Client: How does an antibody grip a site that mixes greasy side chains, exposed backbone and charges of both signs? The target is a PilZ domain-containing protein from Sphingomonas: MSVRFQEPRLATELPAAMILDEGAPIEAALVNFSRHGFRLHVEGRYQAGETFRLEVAGWPRLVGRVIWSDKGRIGCLFDEPPSGKVFTAMCASATGFDRAAF

My starting Fv is: VH: EVQLVESGGVLVKPGGSLKLSCAASGFFLYMWAMSWVRQTPEKRLEWVATIKRDGSTTYYTDDVKGRFTVSRDNARNNLFLQMSHLRSEDTGIYYCSRLMFNNAFDFWGRGTTLTVSS VL: DIQMTQSPTSLSVSVGETVTITCRISENTGNDVAWYQQKEGKSPQLLVYADDELADGVPSRFSGSGSGTQYSLKINSLQSEDFGNYYCQHHHNGVITFGGGTKVEIK

The predicted pose of the binder on its target:
Amino acid sequence: MSVRFQEPRLATELPAAMILDEGAPIEAALVNFSRHGFRLHVEGRYQAGETFRLEVAGWPRLVGRVIWSDKGRIGCLFDEPPSGKVFTAMCASATGFDRAAF
Amino acid sequence: EVQLVESGGVLVKPGGSLKLSCAASGFFLYMWAMSWVRQTPEKRLEWVATIKRDGSTTYYTDDVKGRFTVSRDNARNNLFLQMSHLRSEDTGIYYCSRLMFNNAFDFWGRGTTLTVSS
Amino acid sequence: DIQMTQSPTSLSVSVGETVTITCRISENTGNDVAWYQQKEGKSPQLLVYADDELADGVPSRFSGSGSGTQYSLKINSLQSEDFGNYYCQHHHNGVITFGGGTKVEIK
Repeated sequence: MSVRFQEPRLATELPAAMILDEGAPIEAALVNFSRHGFRLHVEGRYQAGETFRLEVAGWPRLVGRVIWSDKGRIGCLFDEPPSGKVFTAMCASATGFDRAAF
Repeated sequence: EVQLVESGGVLVKPGGSLKLSCAASGFFLYMWAMSWVRQTPEKRLEWVATIKRDGSTTYYTDDVKGRFTVSRDNARNNLFLQMSHLRSEDTGIYYCSRLMFNNAFDFWGRGTTLTVSS
Repeated sequence: DIQMTQSPTSLSVSVGETVTITCRISENTGNDVAWYQQKEGKSPQLLVYADDELADGVPSRFSGSGSGTQYSLKINSLQSEDFGNYYCQHHHNGVITFGGGTKVEIK
């Protein structure tokens, strides 16, 4: 039985940044996301339960929580999921609209 | 922490030229569209220019078209505003700002003051 | 061209009062509004985006509302640190426009 069954996810390959505490931004790639969770490709090892600020172009700043970490990939939940309206805008941004500028 | 620090604002005579800089830190500039917004002495906010992430497309308010050029150096995390043919109505505090979706500005710099006067 | 009319131009209020600032857009564009606070000597800071979404770190006493041509920012139980200038912002057809501002002064 897999605890990875979850709501549908939008596949993407967006540039992202992971910011731990007050540290410098770490370059990452957003692989997919749903309203409640997301996956990053990012170098390093991270402990389950660690929180960080997720930045994706045009998105509001969101807080992620590491659920699992494996060989340059982490599975995460949003600590406070975006509203339905915000999530719709995130999806629109991810499908090729540059909503950050015009 | 996200920081945007503008510099280069000085007193300039009408008709003059000036280049403003904005140094970004705490985020990767190449991921973000950026804008210049100015604040007049009367405290009105006026959007000036926007540049897309890779510098490929720029937008200007009509008042500055042909006189101002926005540019970026993503490798050095810098944003620029080249201004020419300056007028007294260009006087104000110039902010660089980071754009989020729906063209809201989620972070603003500290501002640099330009005065255009005889 | 889109005209934005922000009202009132100024308010003089006491701590604990509820404040409402309005922004009228000359036509219904289908686009949303953002709100900014600027304290004396400081840069503007985002309060609300997408009409009613609070920016990160903004206290829950702030709220945005509205649709079509009429939008409002509400400050419930105003605190002493809330005085300053407030601006609405809208975008349409590649043009970004700000309201004229509202100065909120503590009585």

Consultant: By matching each patch's shape and chemistry. All structures and binding effects here come from computer modelling, not measurement. H: and L: mark the antibody's heavy and light chains, each numbered sequentially; unprefixed residues are the target's. The template is the best design so far.

Client: H:Phe101, in CDR-H3, contacts Gly58, Trp59, Pro60, Val86 and Ala89, while L:His91 grazes Phe102. How would you classify H:F101S with L:H91I?

Consultant: Predicted affinity-reducing. The isoleucine meets Phe102, but serine retains only Gly58, probably leaving a hydrophobic pocket empty.

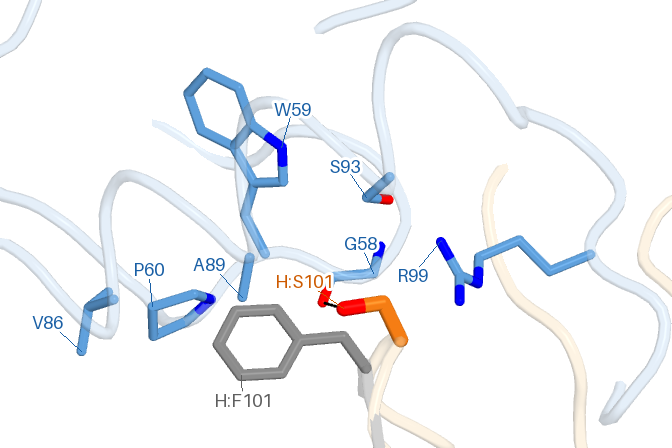
H:F101S near Gly58, Trp59 and Pro60, with the old side chain gray, the new orange and target residues blue. Only one of the repeated predictions is pictured each time, with dashes for its possible hydrogen bonds; the text counts only contacts that most of the models share.

Client: What's H:F101K, in that same pocket, likely to do to binding?

Consultant: Likely diminish it greatly. No reliable pose emerges; burying a charge there is presumably costly.

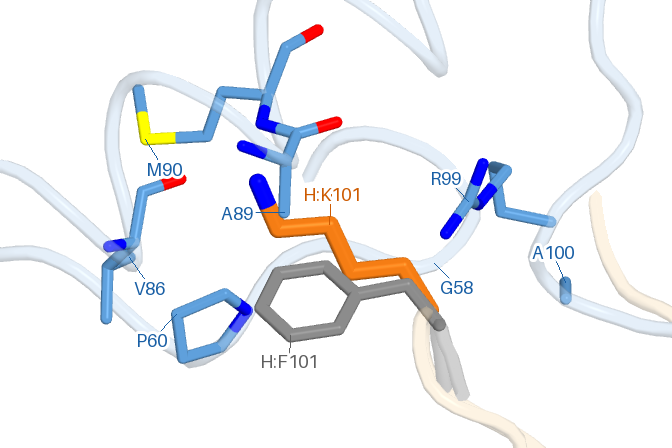
H:F101K laid onto the earlier pose, near Pro60, Val86 and Ala89.

Client: H:Asp106, in CDR-H3, brushes Trp59. Is the H:D106E variant a weaker or stronger partner?

Consultant: Stronger, the model suggests. Glutamate hydrogen-bonds to Arg61's backbone, probably thanks to its extra methylene. This becomes the template.

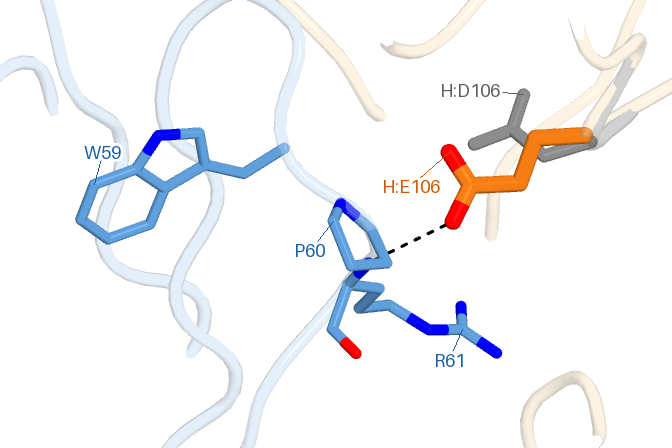
H:D106E beside Trp59, Pro60 and Arg61.

Client: H:Phe27, in CDR-H1, skims Pro25 and Glu55; H:Met100, in CDR-H3, rests against Pro60. Classify H:F27N with H:M100D.

Consultant: Strongly affinity-reducing in the model, with no dependable pose. Aspartate may suit Pro60 poorly, or the phenylalanine may support its own loop.

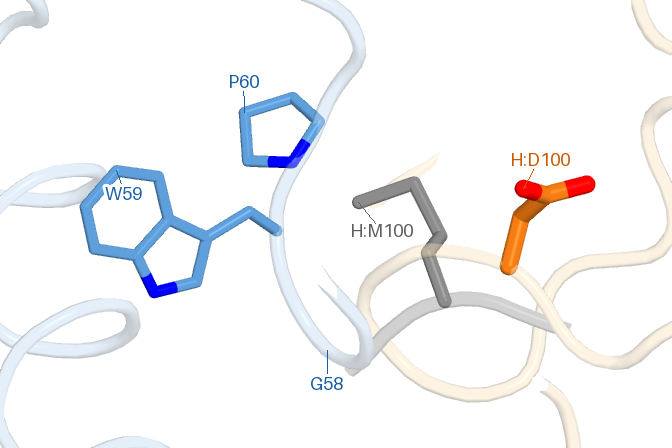
H:M100D near Gly58, Trp59 and Pro60.

Client: In CDR-H1, H:Met31 touches Pro15, Ala16 and Val56, and H:Trp32 covers Glu55 through Gly58. What might H:M31Y with H:W32Q do?

Consultant: Likely diminish binding sharply. Tyrosine hydrogen-bonds to Ala16's backbone, but glutamine hardly engages, plausibly lacking tryptophan's broad face.

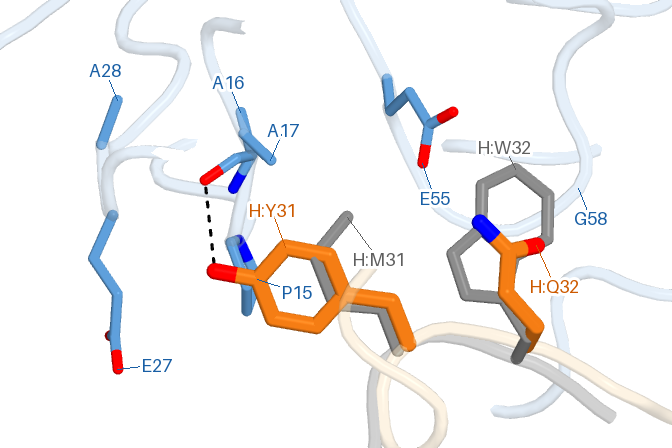
H:M31Y and H:W32Q near Pro15, Ala16, Glu55 and Gly58.

Client: H:Tyr59, in CDR-H2, leans on Phe102; H:Phe101 contacts Trp59, Pro60 and Ala89. Is H:Y59L with H:F101K weaker or stronger?

Consultant: Predicted far weaker, without a trustworthy pose. Lysine does this alone too, so the leucine's effect is unclear.

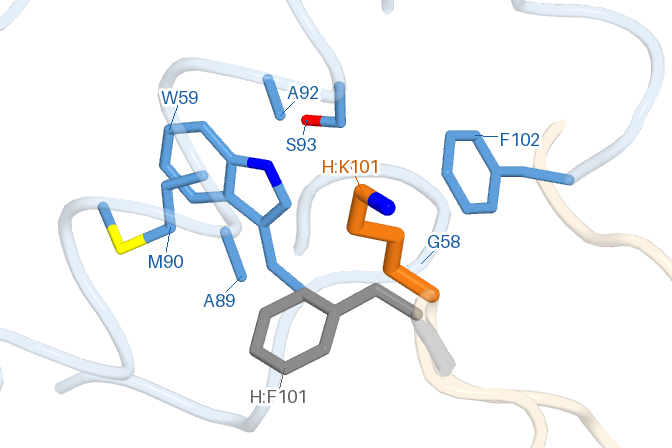
H:F101K near Trp59, Ala89 and Met90.

Client: Classify H:W32Q with H:Y59W, changing the residues against Glu55 through Gly58 and against Phe102.

Consultant: Computed as affinity-reducing. The new tryptophan keeps Phe102, while glutamine again makes scant contact, making it the likelier cause.

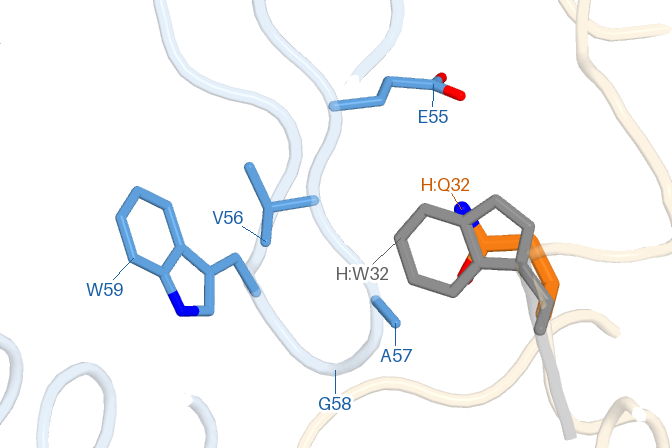
H:W32Q beside Glu55, Val56, Ala57 and Gly58.

Client: H:Phe28, in CDR-H1, lies across Ala17, Pro25, Ile26 and Glu27. What's H:F28I likely to do?

Consultant: Likely diminish binding. Isoleucine holds only Pro25 and Glu27, suggesting that this patch needs breadth as well as hydrophobicity.

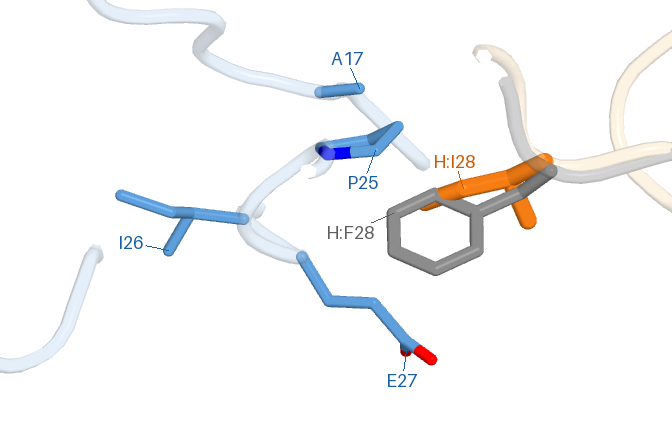
H:F28I beside Ala17, Pro25, Ile26 and Glu27.

Client: H:Met31 meets Pro15, Ala16 and Val56; L:Asp56, in CDR-L2, has no lasting contact. Is H:M31D with L:D56F weaker or stronger?

Consultant: Much weaker, the prediction says. Phenylalanine reaches Arg61 and Val63, but aspartate gives up most of methionine's contacts, perhaps because a short, charged group prefers water.

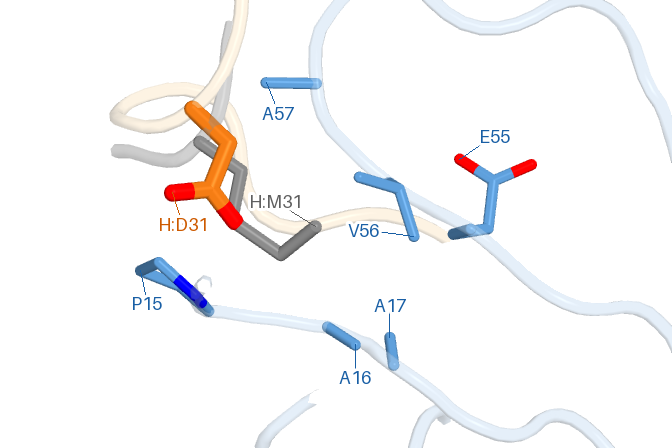
H:M31D near Pro15, Ala16 and Val56.

Client: H:Met100 rests against Pro60, and L:Gly94, in CDR-L3, grazes Phe102. Classify H:M100V with L:G94Y.

Consultant: Predicted affinity-enhancing, so both enter the template. Valine contacts Trp59 and Pro60, tyrosine covers Ala101 and Phe102, and H:Phe101 gains Met90 and Ser93. Fuller nonpolar packing probably helps, though neither substitution is isolated.

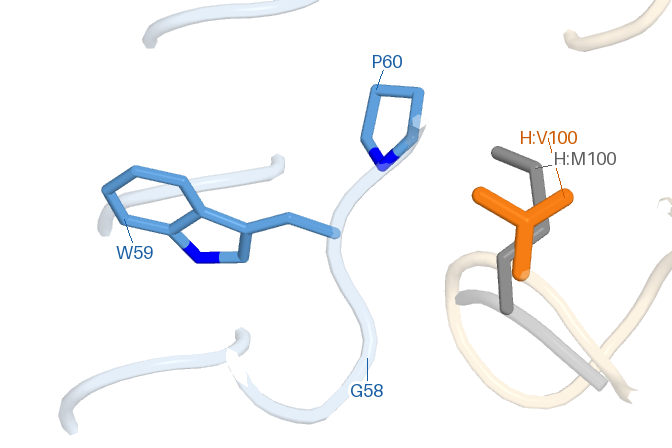
H:M100V beside Gly58, Trp59 and Pro60.

Client: H:Gly26, in CDR-H1, skims Ile19 and Pro25; H:Tyr59 leans on Phe102. What might H:G26S with H:Y59H do?

Consultant: Likely nothing to binding, and the template stands. Serine remains peripheral, and histidine's ring seems to replace tyrosine's adequately against Phe102.

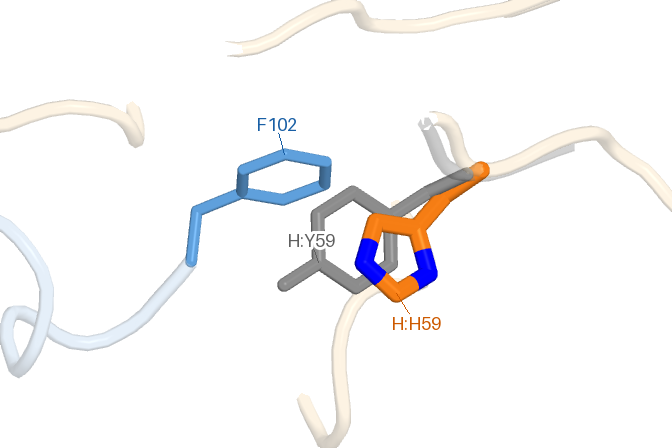
H:Y59H with Phe102.

Client: H:Tyr30, in CDR-H1, touches Pro15 and hydrogen-bonds to Glu27; H:Phe101 fills its pocket. Is H:Y30N with H:F101L weaker or stronger?

Consultant: Weaker, as modelled. Asparagine disengages, and leucine misses Val86, Met90 and Ser93. Either may be too small.

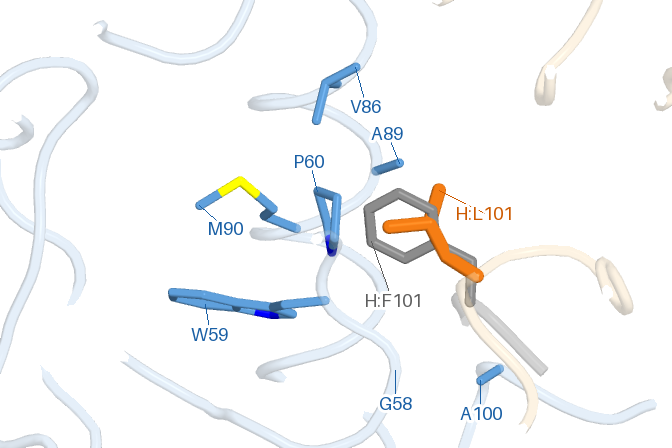
H:F101L near Trp59, Pro60, Val86 and Ala89.

Client: H:Phe28 spans Ala17 and Pro25 through Glu27; L:Asn31, in CDR-L1, brushes Arg99 and Ala100. Classify H:F28Q with L:N31W.

Consultant: Predicted strongly affinity-reducing. Tryptophan settles against Arg99 and Ala100, but glutamine only skims its patch, and H:Tyr30 loses its bond to Glu27. I suspect the missing phenylalanine ring.

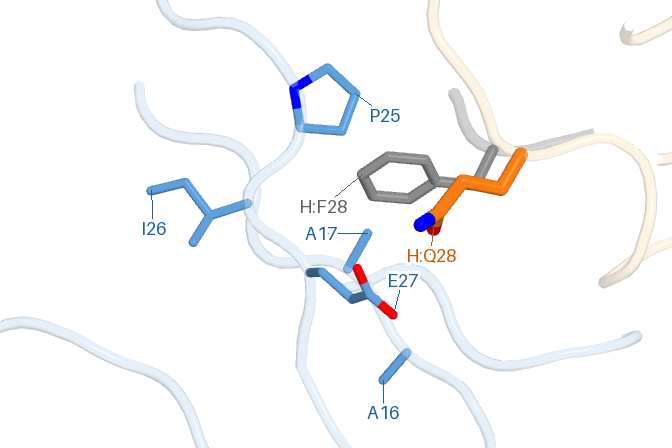
H:F28Q near Ala17, Pro25, Ile26 and Glu27.

Client: What might H:F28M with H:F101I do, replacing the rings on the Pro25 patch and in the Trp59 pocket?

Consultant: Likely diminish binding greatly. Methionine keeps the same neighbours, whereas isoleucine loses Trp59, Val86, Met90 and Ser93. An underfilled pocket is plausible, though methionine may contribute.

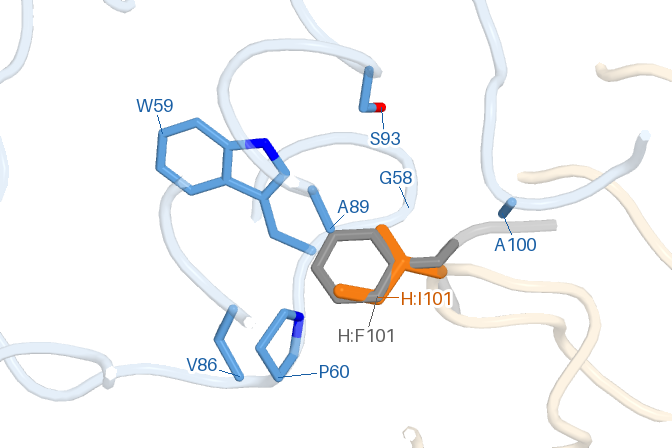
H:F101I near Trp59, Pro60, Val86 and Ala89.

Client: H:Thr57, in CDR-H2, makes no consistent contact. Is H:T57K weaker or stronger?

Consultant: Neither, by prediction. Lysine also stays clear, presumably in solvent. The template stays.

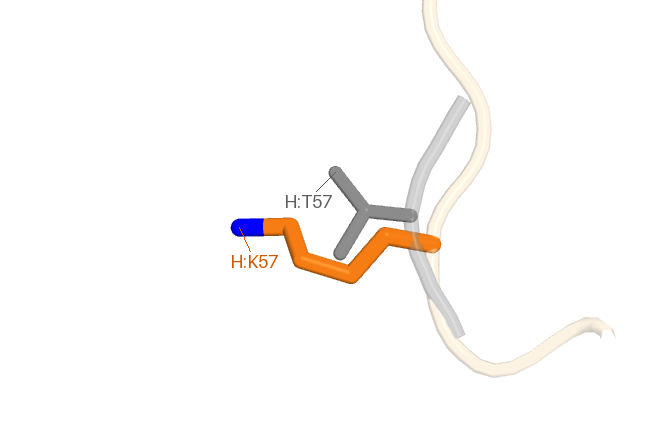
H:T57K, with no target residue close enough to draw.

Client: H:Arg98, in CDR-H3, forms a salt bridge with Glu55 but sits near the like-charged Arg61. L:Asp52, in CDR-L2, pairs with Lys85. Classify H:R98Y with L:D52E.

Consultant: Strongly affinity-reducing, as computed. Tyrosine hydrogen-bonds to Arg61, but both original salt bridges go. L:Asp51 takes over Lys85, so the Glu55 loss may matter more.

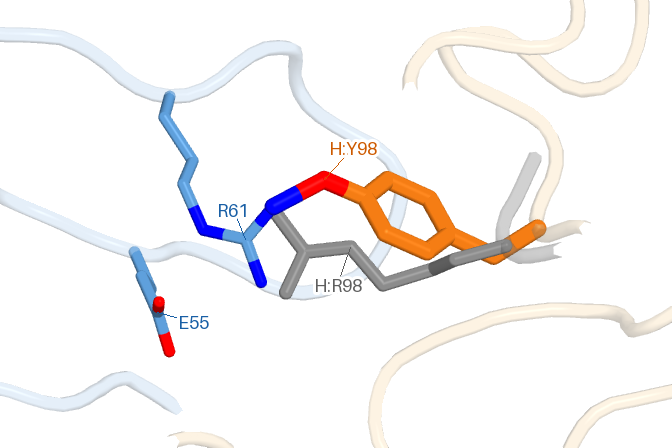
H:R98Y with Glu55 and Arg61.

Client: H:Ala33, in CDR-H1, has no stable contact in the template; H:Tyr59 leans on Phe102. What might H:A33D with H:Y59H do?

Consultant: Likely enhance binding, and both are kept. Neither new residue holds the target, so the effect seems indirect. H:Lys52 gains a salt bridge with Asp98, CDR-H3 engages Arg99, and Phe102 loses several heavy-chain contacts. The earlier histidine variant was predicted neutral, which hints at the aspartate without isolating it.

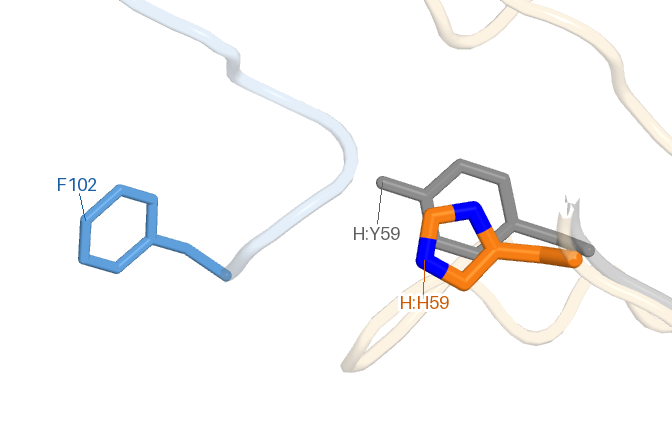
H:Y59H with Phe102.

Client: Which design is best overall?

Consultant: That last one, carrying H:A33D, H:Y59H, H:M100V, H:D106E and L:G94Y. It has a confidently modelled interface and far better predicted binding than the start: VH: EVQLVESGGVLVKPGGSLKLSCAASGFFLYMWDMSWVRQTPEKRLEWVATIKRDGSTTHYTDDVKGRFTVSRDNARNNLFLQMSHLRSEDTGIYYCSRLVFNNAFEFWGRGTTLTVSS VL: DIQMTQSPTSLSVSVGETVTITCRISENTGNDVAWYQQKEGKSPQLLVYADDELADGVPSRFSGSGSGTQYSLKINSLQSEDFGNYYCQHHHNYVITFGGGTKVEIK

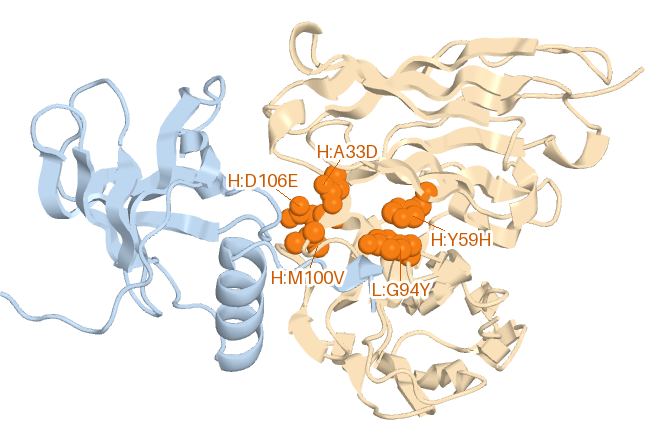
The final complex, target pale blue and binder pale orange, with changed side chains as orange spheres.

Client: So what does this target want?

Consultant: The predictions favor phenylalanine at H:101, filling the pocket around Trp59, Pro60, Val86 and Ala89 while its backbone bonds to Gly58. They favor broad rings at H:28 and H:32 and, less certainly, tyrosine at H:30, methionine at H:31, valine at H:100 and tyrosine at L:94.

Around that core, they favor glutamate at H:106 reaching Arg61's backbone, and opposite charges in pairs: H:Arg98 with Glu55, H:Lys52 with Asp98, and L:Asp52 with Lys85. H:57 tolerates lysine, and H:59 histidine. Avoid shrinking the central aromatics or putting charges against nonpolar patches; in these models, new contacts elsewhere do not make up for either.